# Fitting a helical minibinder to a putative lactoylglutathione lyase

A protein surface rich in alanine and leucine offers a binder nonpolar contact, but few long side chains to grip. When glutamine, histidine and charged residues are mixed in, the binder must also cover that surface without burying polar groups unpartnered. This was the problem posed by a largely helical site on a putative lactoylglutathione lyase from *Gallaecimonas pentaromativorans*.

The target sequence, possibly one domain of the protein: MKTQTMVLFYVNDCAKSQALYQALLARPAAQHSTDFAMFALDGGSFVALKSRQSVLPETLPAAGAAELVLLVGDISDVNRSFEHWRELGLRITQQPQAMPFGYTFVAEDFDGHLLRVCCPAK

The starting binder, with 64 residues and three helices: SMSVEERILSDENIEQNKKRAAEYLEDELKEASGGERERIIREHNEGIEDFMAVIEEWRRERAQ

Predicted complex (target, then binder):
Amino acid sequence: MKTQTMVLFYVNDCAKSQALYQALLARPAAQHSTDFAMFALDGGSFVALKSRQSVLPETLPAAGAAELVLLVGDISDVNRSFEHWRELGLRITQQPQAMPFGYTFVAEDFDGHLLRVCCPAK
Amino acid sequence: SMSVEERILSDENIEQNKKRAAEYLEDELKEASGGERERIIREHNEGIEDFMAVIEEWRRERAQ
């Protein structure tokens, strides 16, 4: 059986996080409602936002134990995304730098979810 | 020293956001045909309308 991947983030304010993610991902949500927004990523996967208040059974997992990693084709794409997200005022938790696995930076969303943009090393 | 919220709600960001979303739409349409094109355009437009509704409500909240 083949599957598709959706990463779901719990958020305090789904509408505001939807507006943030539309700016970050440069595309509108593919599906949206009062408590949910889903964005298509390149390659057929999704990232989604769900209101923390509507989760059943109730759960309050800490943000920051995982990252959503957006893999990009070259260093200029990393720098372009960095400048875009920095101009939006997103909190940058790791400045753009070369790591053994690639050239990369990390930011946080409103809820502390970690978003990484990375151009993999060859 | 603008906050991320102030930047998201700015006229500059809204205009850039719509422009970037239109570029994304163009890329999607390169791979689509027939009724799929119509669906993609409709979903894009609905997403933009929803985004604008969110922005307008958020602006109202901050103005209070």
């Amino acid at each position: 059986m083949k599957t598709q991947t959706m990463v779901l983030f719990y958020v305090n304010d789904c509408a505001k996080s939807q507006a943030l993610y539309q700016a970050l991902l440069a595309r509108p949500a593919a599906q949206h409602s009062t408590d949910f927004a889903m964005f298509a990523l390149d390659g057929g996967s999704f990232v989604a936002l769900k209101s923390r208040q509507s989760v059943l059974p109730e759960t309050l997992p800490a943000a920051g134990a995982a990252e959503l990693v957006l893999l990009v084709g070259d260093i200029s794409d990393v720098n372009r995304s960095f400048e875009h997200w920095r101009e939006l005022g997103l909190r940058i938790t790791q400045q753009p730098q070369a790591m053994p696995f690639g050239y990369t930076f990390v930011a946080e969303d409103f809820d502390g979810h970690l978003l990484r943009v990375c151009c993999p090393a060859k | 020293s603008m906050s991320v919220e102030e930047r998201i709600l700015s006229d500059e960001n809204i205009e850039q956001n719509k422009k970037r979303a239109a570029e994304y739409l163009e890329d999607e349409l390169k791979e689509a045909s027939g009724g799929e094109r119509e669906r993609i355009i409709r979903e894009h437009n609905e997403g933009i309308e929803d985004f604008m509704a969110v922005i307008e409500e958020w602006r109202r909240e901050r103005a209070q």

All structures and binding outcomes here were computed, and none was measured. Each variant was built on the current lead, initially the starting design, and compared with it. All edits were to the binder.

## E61->R

E61->R was predicted to impair binding. On helix 3, E61 had formed a salt bridge with the target's K16. The variant could not be placed reliably, plausibly because arginine turned an attraction into a meeting of positive charges.

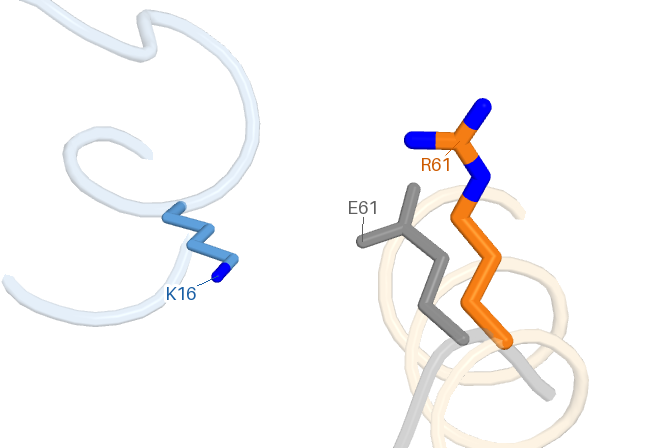
E61->R near the target's K16, with the old side chain gray, the new one orange and target residues blue. Only one of the repeated predictions is pictured each time, with dashes for its possible hydrogen bonds; the description keeps to bonds found in a majority of the models.

## H44->V/I48->N

The calculation strongly disfavored H44->V/I48->N. In helix 3, H44 had rested on the target's P28, while I48 grazed that proline and Q22. No dependable complex emerged. A shorter residue at 44 and a polar one at 48 may each have covered the proline ring poorly.

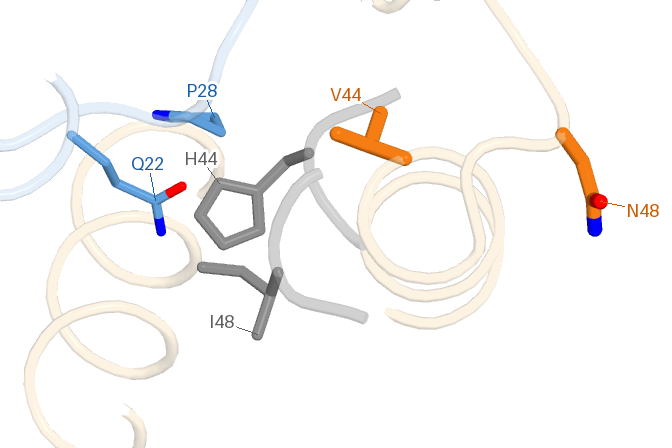
H44->V/I48->N beside the target's Q22 and P28.

## G47->F

G47->F was much less likely to bind, by the model. This helix 3 glycine had lain just within reach of the target's Q22, P28, A29 and H32. The variant's position was uncertain, suggesting that there was no room for a phenyl ring.

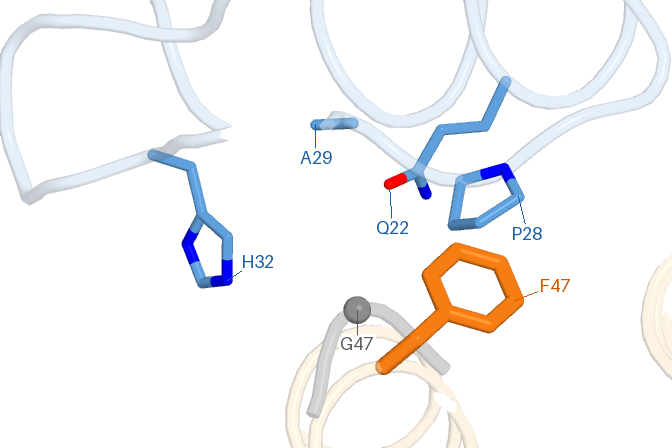
G47->F among the target's Q22, P28, A29 and H32.

## D50->Y/W58->E

D50->Y/W58->E was far inferior by the score. The binder's D50 had hydrogen-bonded to the target's Q18 and leaned on H32, while its W58 covered the target's K16, A19 and F110. No convincing arrangement remained. Losing the broad indole surface was a plausible cause, though the tyrosine could also have interfered.

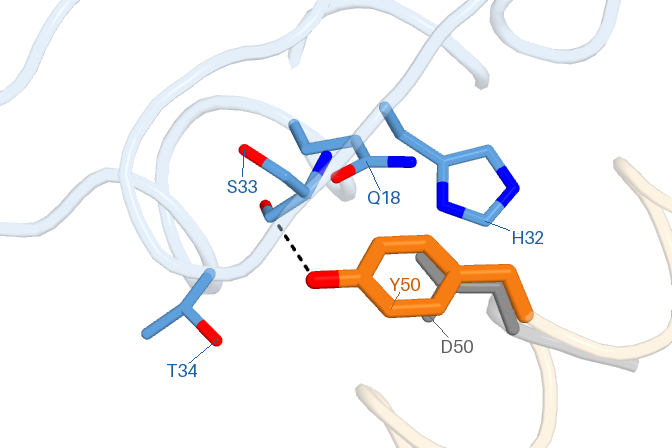
D50->Y with the target's Q18, H32, S33 and T34.

## R20->F/V54->F

A large loss of binding was predicted for R20->F/V54->F. On helix 2, R20 had lain against the target's A26 and H84, hydrogen-bonding to the latter; on helix 3, V54 had met the target's A15. The model could not settle on a complex. Phenylalanine cannot make that hydrogen bond, and may have been too bulky at 54.

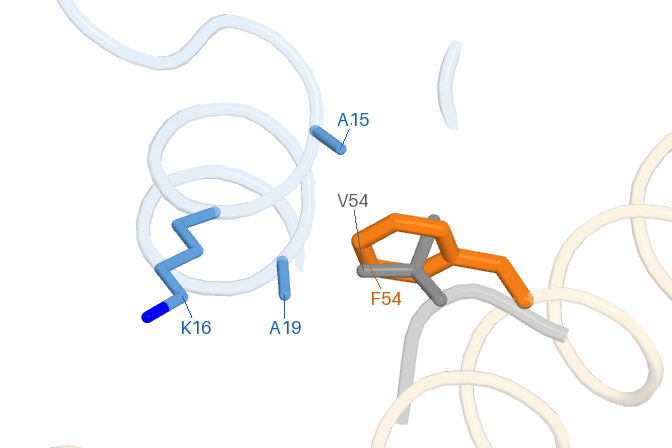
V54->F near the target's A15, K16 and A19.

## N17->H/A21->G

The calculation disfavored N17->H/A21->G. In helix 2, N17 had hydrogen-bonded to the target's Q22, and A21 had skimmed the target's A26–P28 loop. The new placement was unreliable. Histidine may have fitted the glutamine less well, or glycine may have loosened the helix.

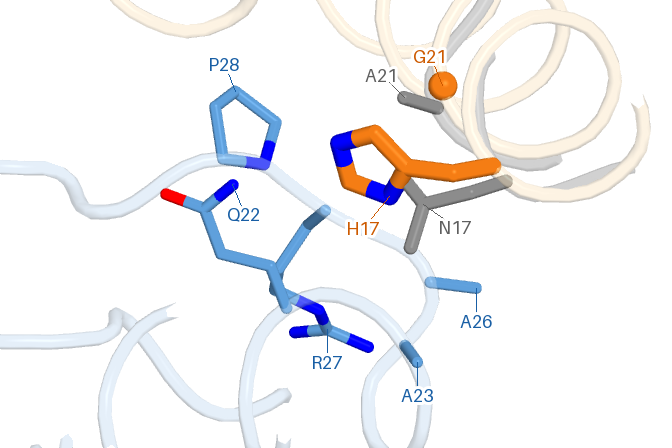
N17->H/A21->G facing the target's Q22, A23, A26, R27 and P28.

## I48->H/W58->Y

By the model, I48->H/W58->Y was far less likely to bind, and it had no well-defined position. Histidine brought polarity near the target's P28, while tyrosine offered less surface than tryptophan to the target's K16, A19 and F110. Keeping an aromatic ring at 58 was not enough in this pairing.

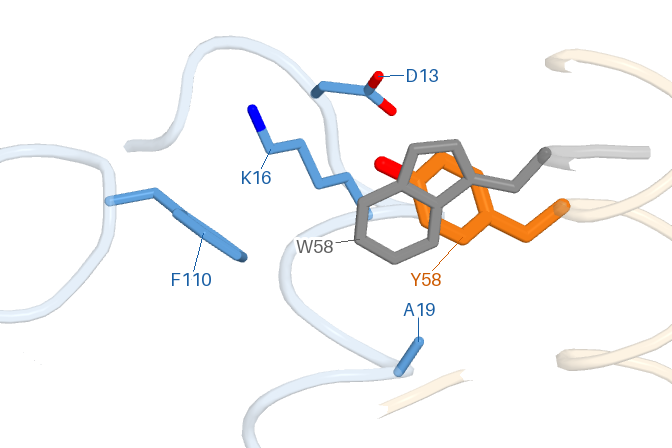
W58->Y with the target's D13, K16, A19 and F110.

## R7->K/V54->I

R7->K/V54->I was predicted to improve binding greatly and became the current lead. On helix 1, K7 kept arginine's hydrogen bond to the backbone of the target's E87 and its contact with L88, while also nestling against E87. The binder's I54 still met the target's A15 and now reached Q18. Both conservative edits may have tightened the fit, but their contributions could not be separated.

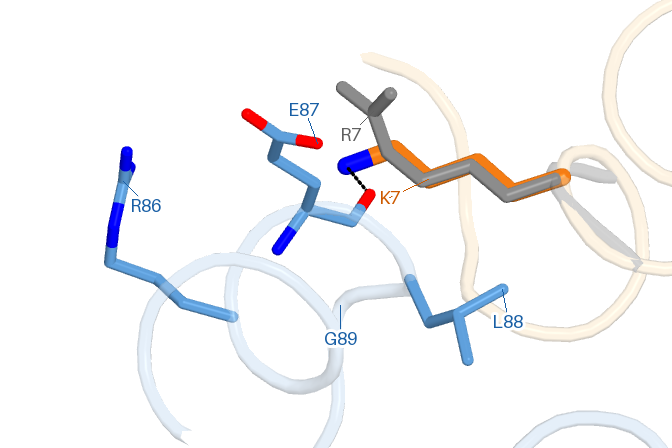
R7->K beside the target's R86, E87, L88 and G89.

## E5->F/I55->L

The score put E5->F/I55->L far below the current lead. On helix 1, E5 had made no lasting contact, and on helix 3, I55 had only brushed the target's A19. The variant yielded no trustworthy complex, a result that these sparse contacts did not explain.

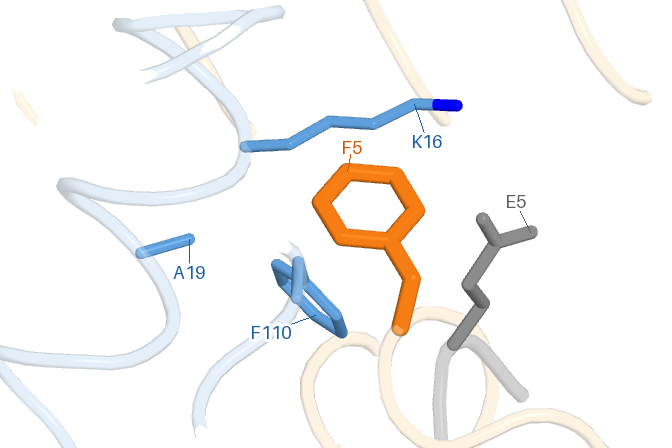
E5->F near the target's K16, A19 and F110.

## R20->I/E61->F

R20->I/E61->F was heavily disfavored by the calculation. Nonpolar side chains replaced the binder's hydrogen-bond partner for the target's H84 and its salt-bridge partner for K16. With its placement in doubt, the variant suggested that extra hydrophobic surface could not make up for those pairings.

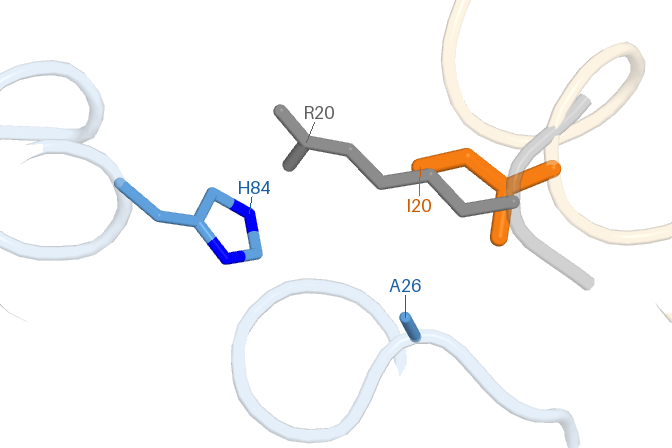
R20->I with the target's A26 and H84.

## I48->M

I48->M was superior by the score and was carried forward. In the current lead, I48 already sat against the target's P28, and methionine kept the same partner. Its flexible, unbranched chain may have followed the proline ring more closely, though the contacts alone did not show why it helped.

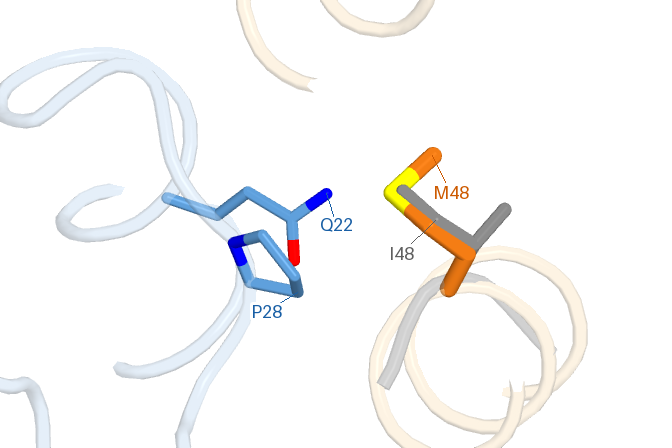
I48->M beside the target's Q22 and P28.

## V4->P/I8->R

The model judged V4->P/I8->R much less likely to bind. On helix 1, V4 had met the target's L88, G89 and F110, and I8 its L20 and F110. No credible complex was found. Arginine would put a charge on this nonpolar patch, and proline may have altered the start of the helix.

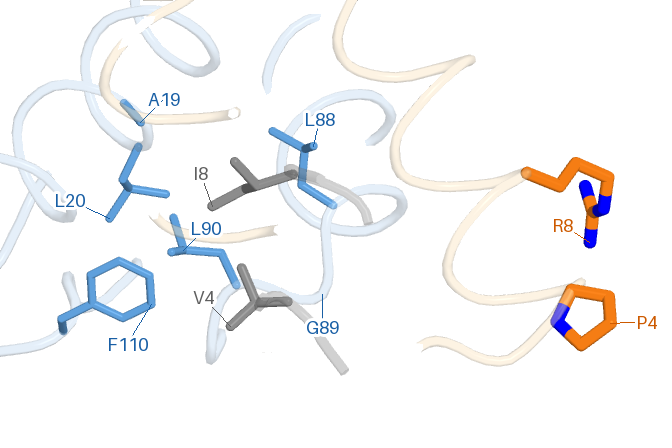
V4->P/I8->R laid onto the earlier design's pose, with the target's A19, L20, L88, G89, L90 and F110.

## I8->M/W58->R

I8->M/W58->R was predicted to impair binding severely. The binder's M8 kept the target's L20 and F110 and added A19, while its E5 reached the target's K16. R58 formed a salt bridge with the target's D13 but gave up the tryptophan's contacts, and the bridge from the binder's E61 to K16 disappeared. The new ion pair was probably poor compensation.

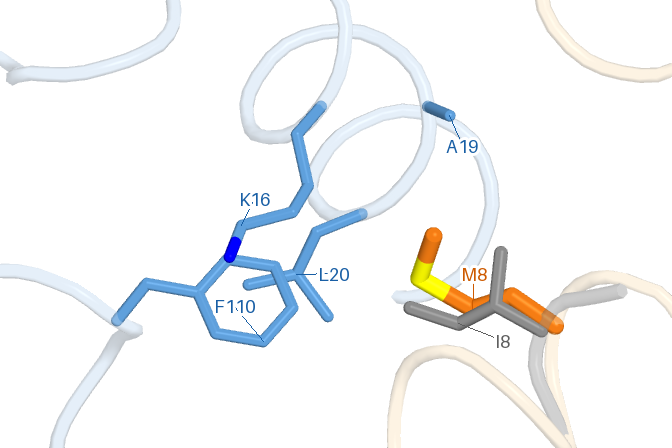
I8->M among the target's K16, A19, L20 and F110.

## I54->M

I54->M was markedly inferior by the score. Methionine still touched the target's A15 and Q18, and the binder's N17 even gained a hydrogen bond to the backbone of the target's Q22. The contacts thus left the loss unexplained; perhaps a compact, branched side chain fitted better here.

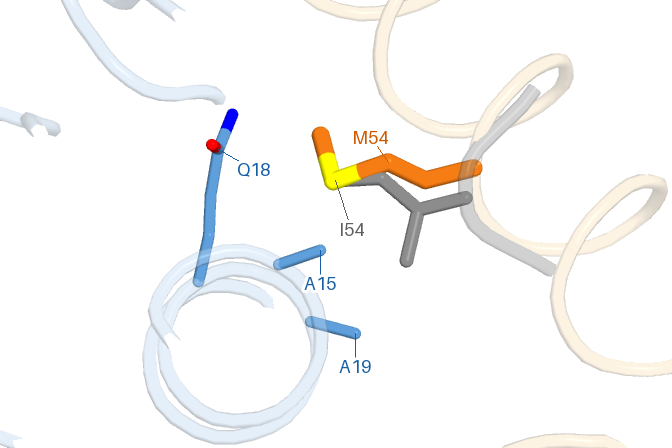
I54->M with the target's A15, Q18 and A19.

## N13->H/D50->S

The calculation favored N13->H/D50->S, making it the current lead. On helix 2, N13 had hardly reached the target's A23 and L88, whereas H13 settled on A23. S50 kept the hydrogen bond to the target's Q18 and still touched H32, though without aspartate's hydrogen bond to it.

Elsewhere, the binder's N17 gained a bond to the backbone of the target's Q22, and its I8 lost the target's F110. Better coverage of A23 or less buried charge at 50 could explain the gain.

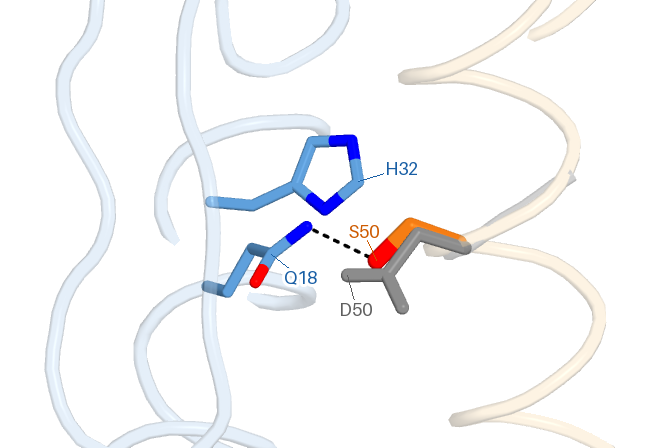
D50->S beside the target's Q18 and H32.

## K7->H/R20->Q

K7->H/R20->Q left predicted binding about the same, so the current lead stayed. H7 hydrogen-bonded to the backbone of the target's L88 as well as E87. Q20 remained on the target's A26 but lost H84. The changes may have offset each other, or neither may have mattered much.

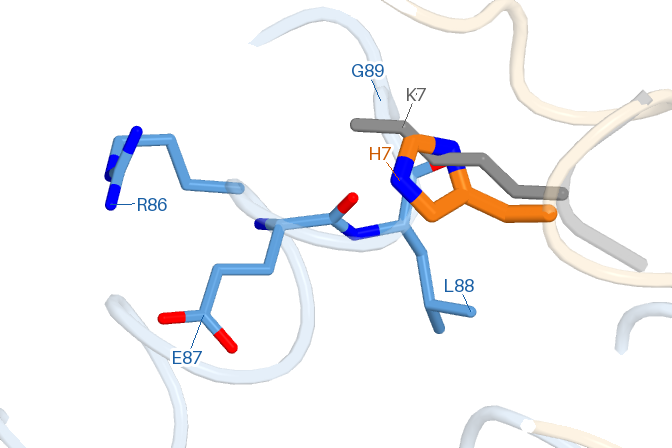
K7->H with the target's R86, E87, L88 and G89.

## N17->W/S50->Y

N17->W/S50->Y was far less likely to bind, by the model. W17 spread over the target's Q22, R27 and P28, keeping only the backbone hydrogen bond to Q22. Y50 traded its bond to the target's Q18 for bonds to the backbone of S33 and T34. The binder's I8 reached the target's A19, but its H44 and M48 both left P28, suggesting that the large rings displaced useful packing.

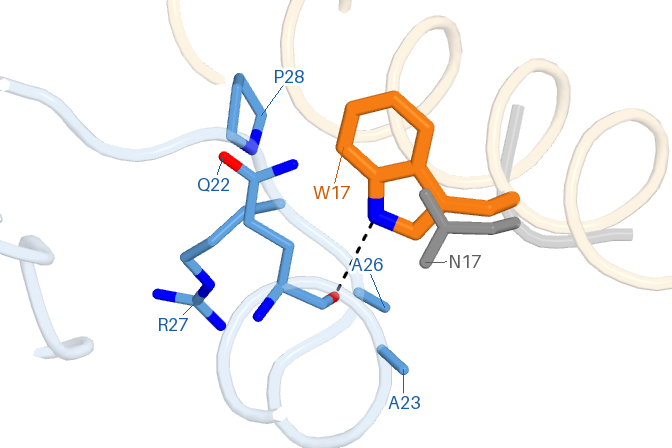
N17->W near the target's Q22, A23, A26, R27 and P28.

## A21->K

A21->K was strongly disfavored by the calculation. Alanine had sat lightly by the target's A26–P28 loop, whereas lysine pressed on Q22. The binder's H13 lost the target's A23, its H44 lost P28, and its N17 lost the bond to Q22's backbone. The long side chain probably pushed its neighbors out of position.

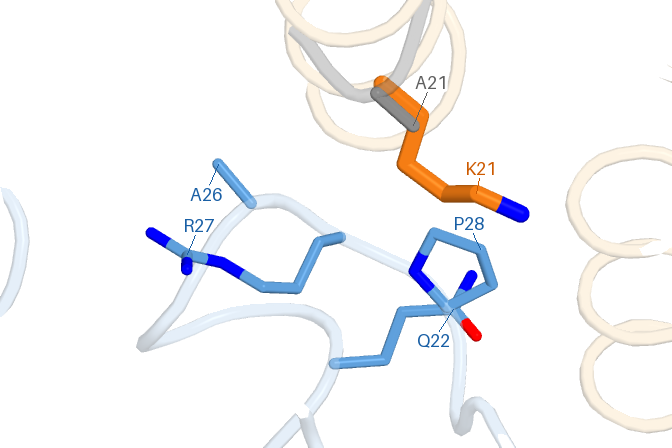
A21->K with the target's Q22, A26, R27 and P28.

## What this target wants from a binder

The best design carried R7->K/N13->H/I48->M/D50->S/V54->I. It was far superior to the start by the score, with a confidently modelled interface.

Its sequence: SMSVEEKILSDEHIEQNKKRAAEYLEDELKEASGGERERIIREHNEGMESFMAIIEEWRRERAQ

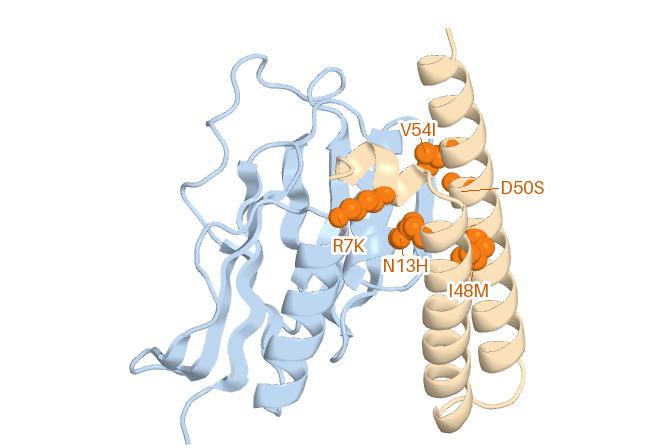
The final complex, with the target pale blue, the binder pale orange and side chains that differ from the start as orange spheres.

The predictions favored nonpolar binder residues of the right shape: V4 and I8 on the target's L20/L88/F110 patch, M48 on its P28, F51 on its A19 and Q22, and I54 on its A15 and Q18. Every replacement of the binder's W58 fared badly, although each came with another edit. The binder's H13, Y24 and H44 added ring contacts with the target's A23, R27 and P28, respectively.

Among polar binder residues, the favored design paired K7 with the backbone of the target's E87, N17 with its Q22, a small S50 with its Q18, and an acidic E61 with its K16. The binder's R20 bonded to the target's H84, but histidine at 7 and glutamine at 20 were tolerated together.

The calculations argued against phenylalanine at binder position 47, lysine at 21, methionine at 54 and a positive charge at 61. Paired edits also cautioned against large aromatics at 17 and 50, and polar residues at 8 and 48. Overall, they favored modest adjustments that preserved packing on the target's P28 and left the binder's G47 and A21 small.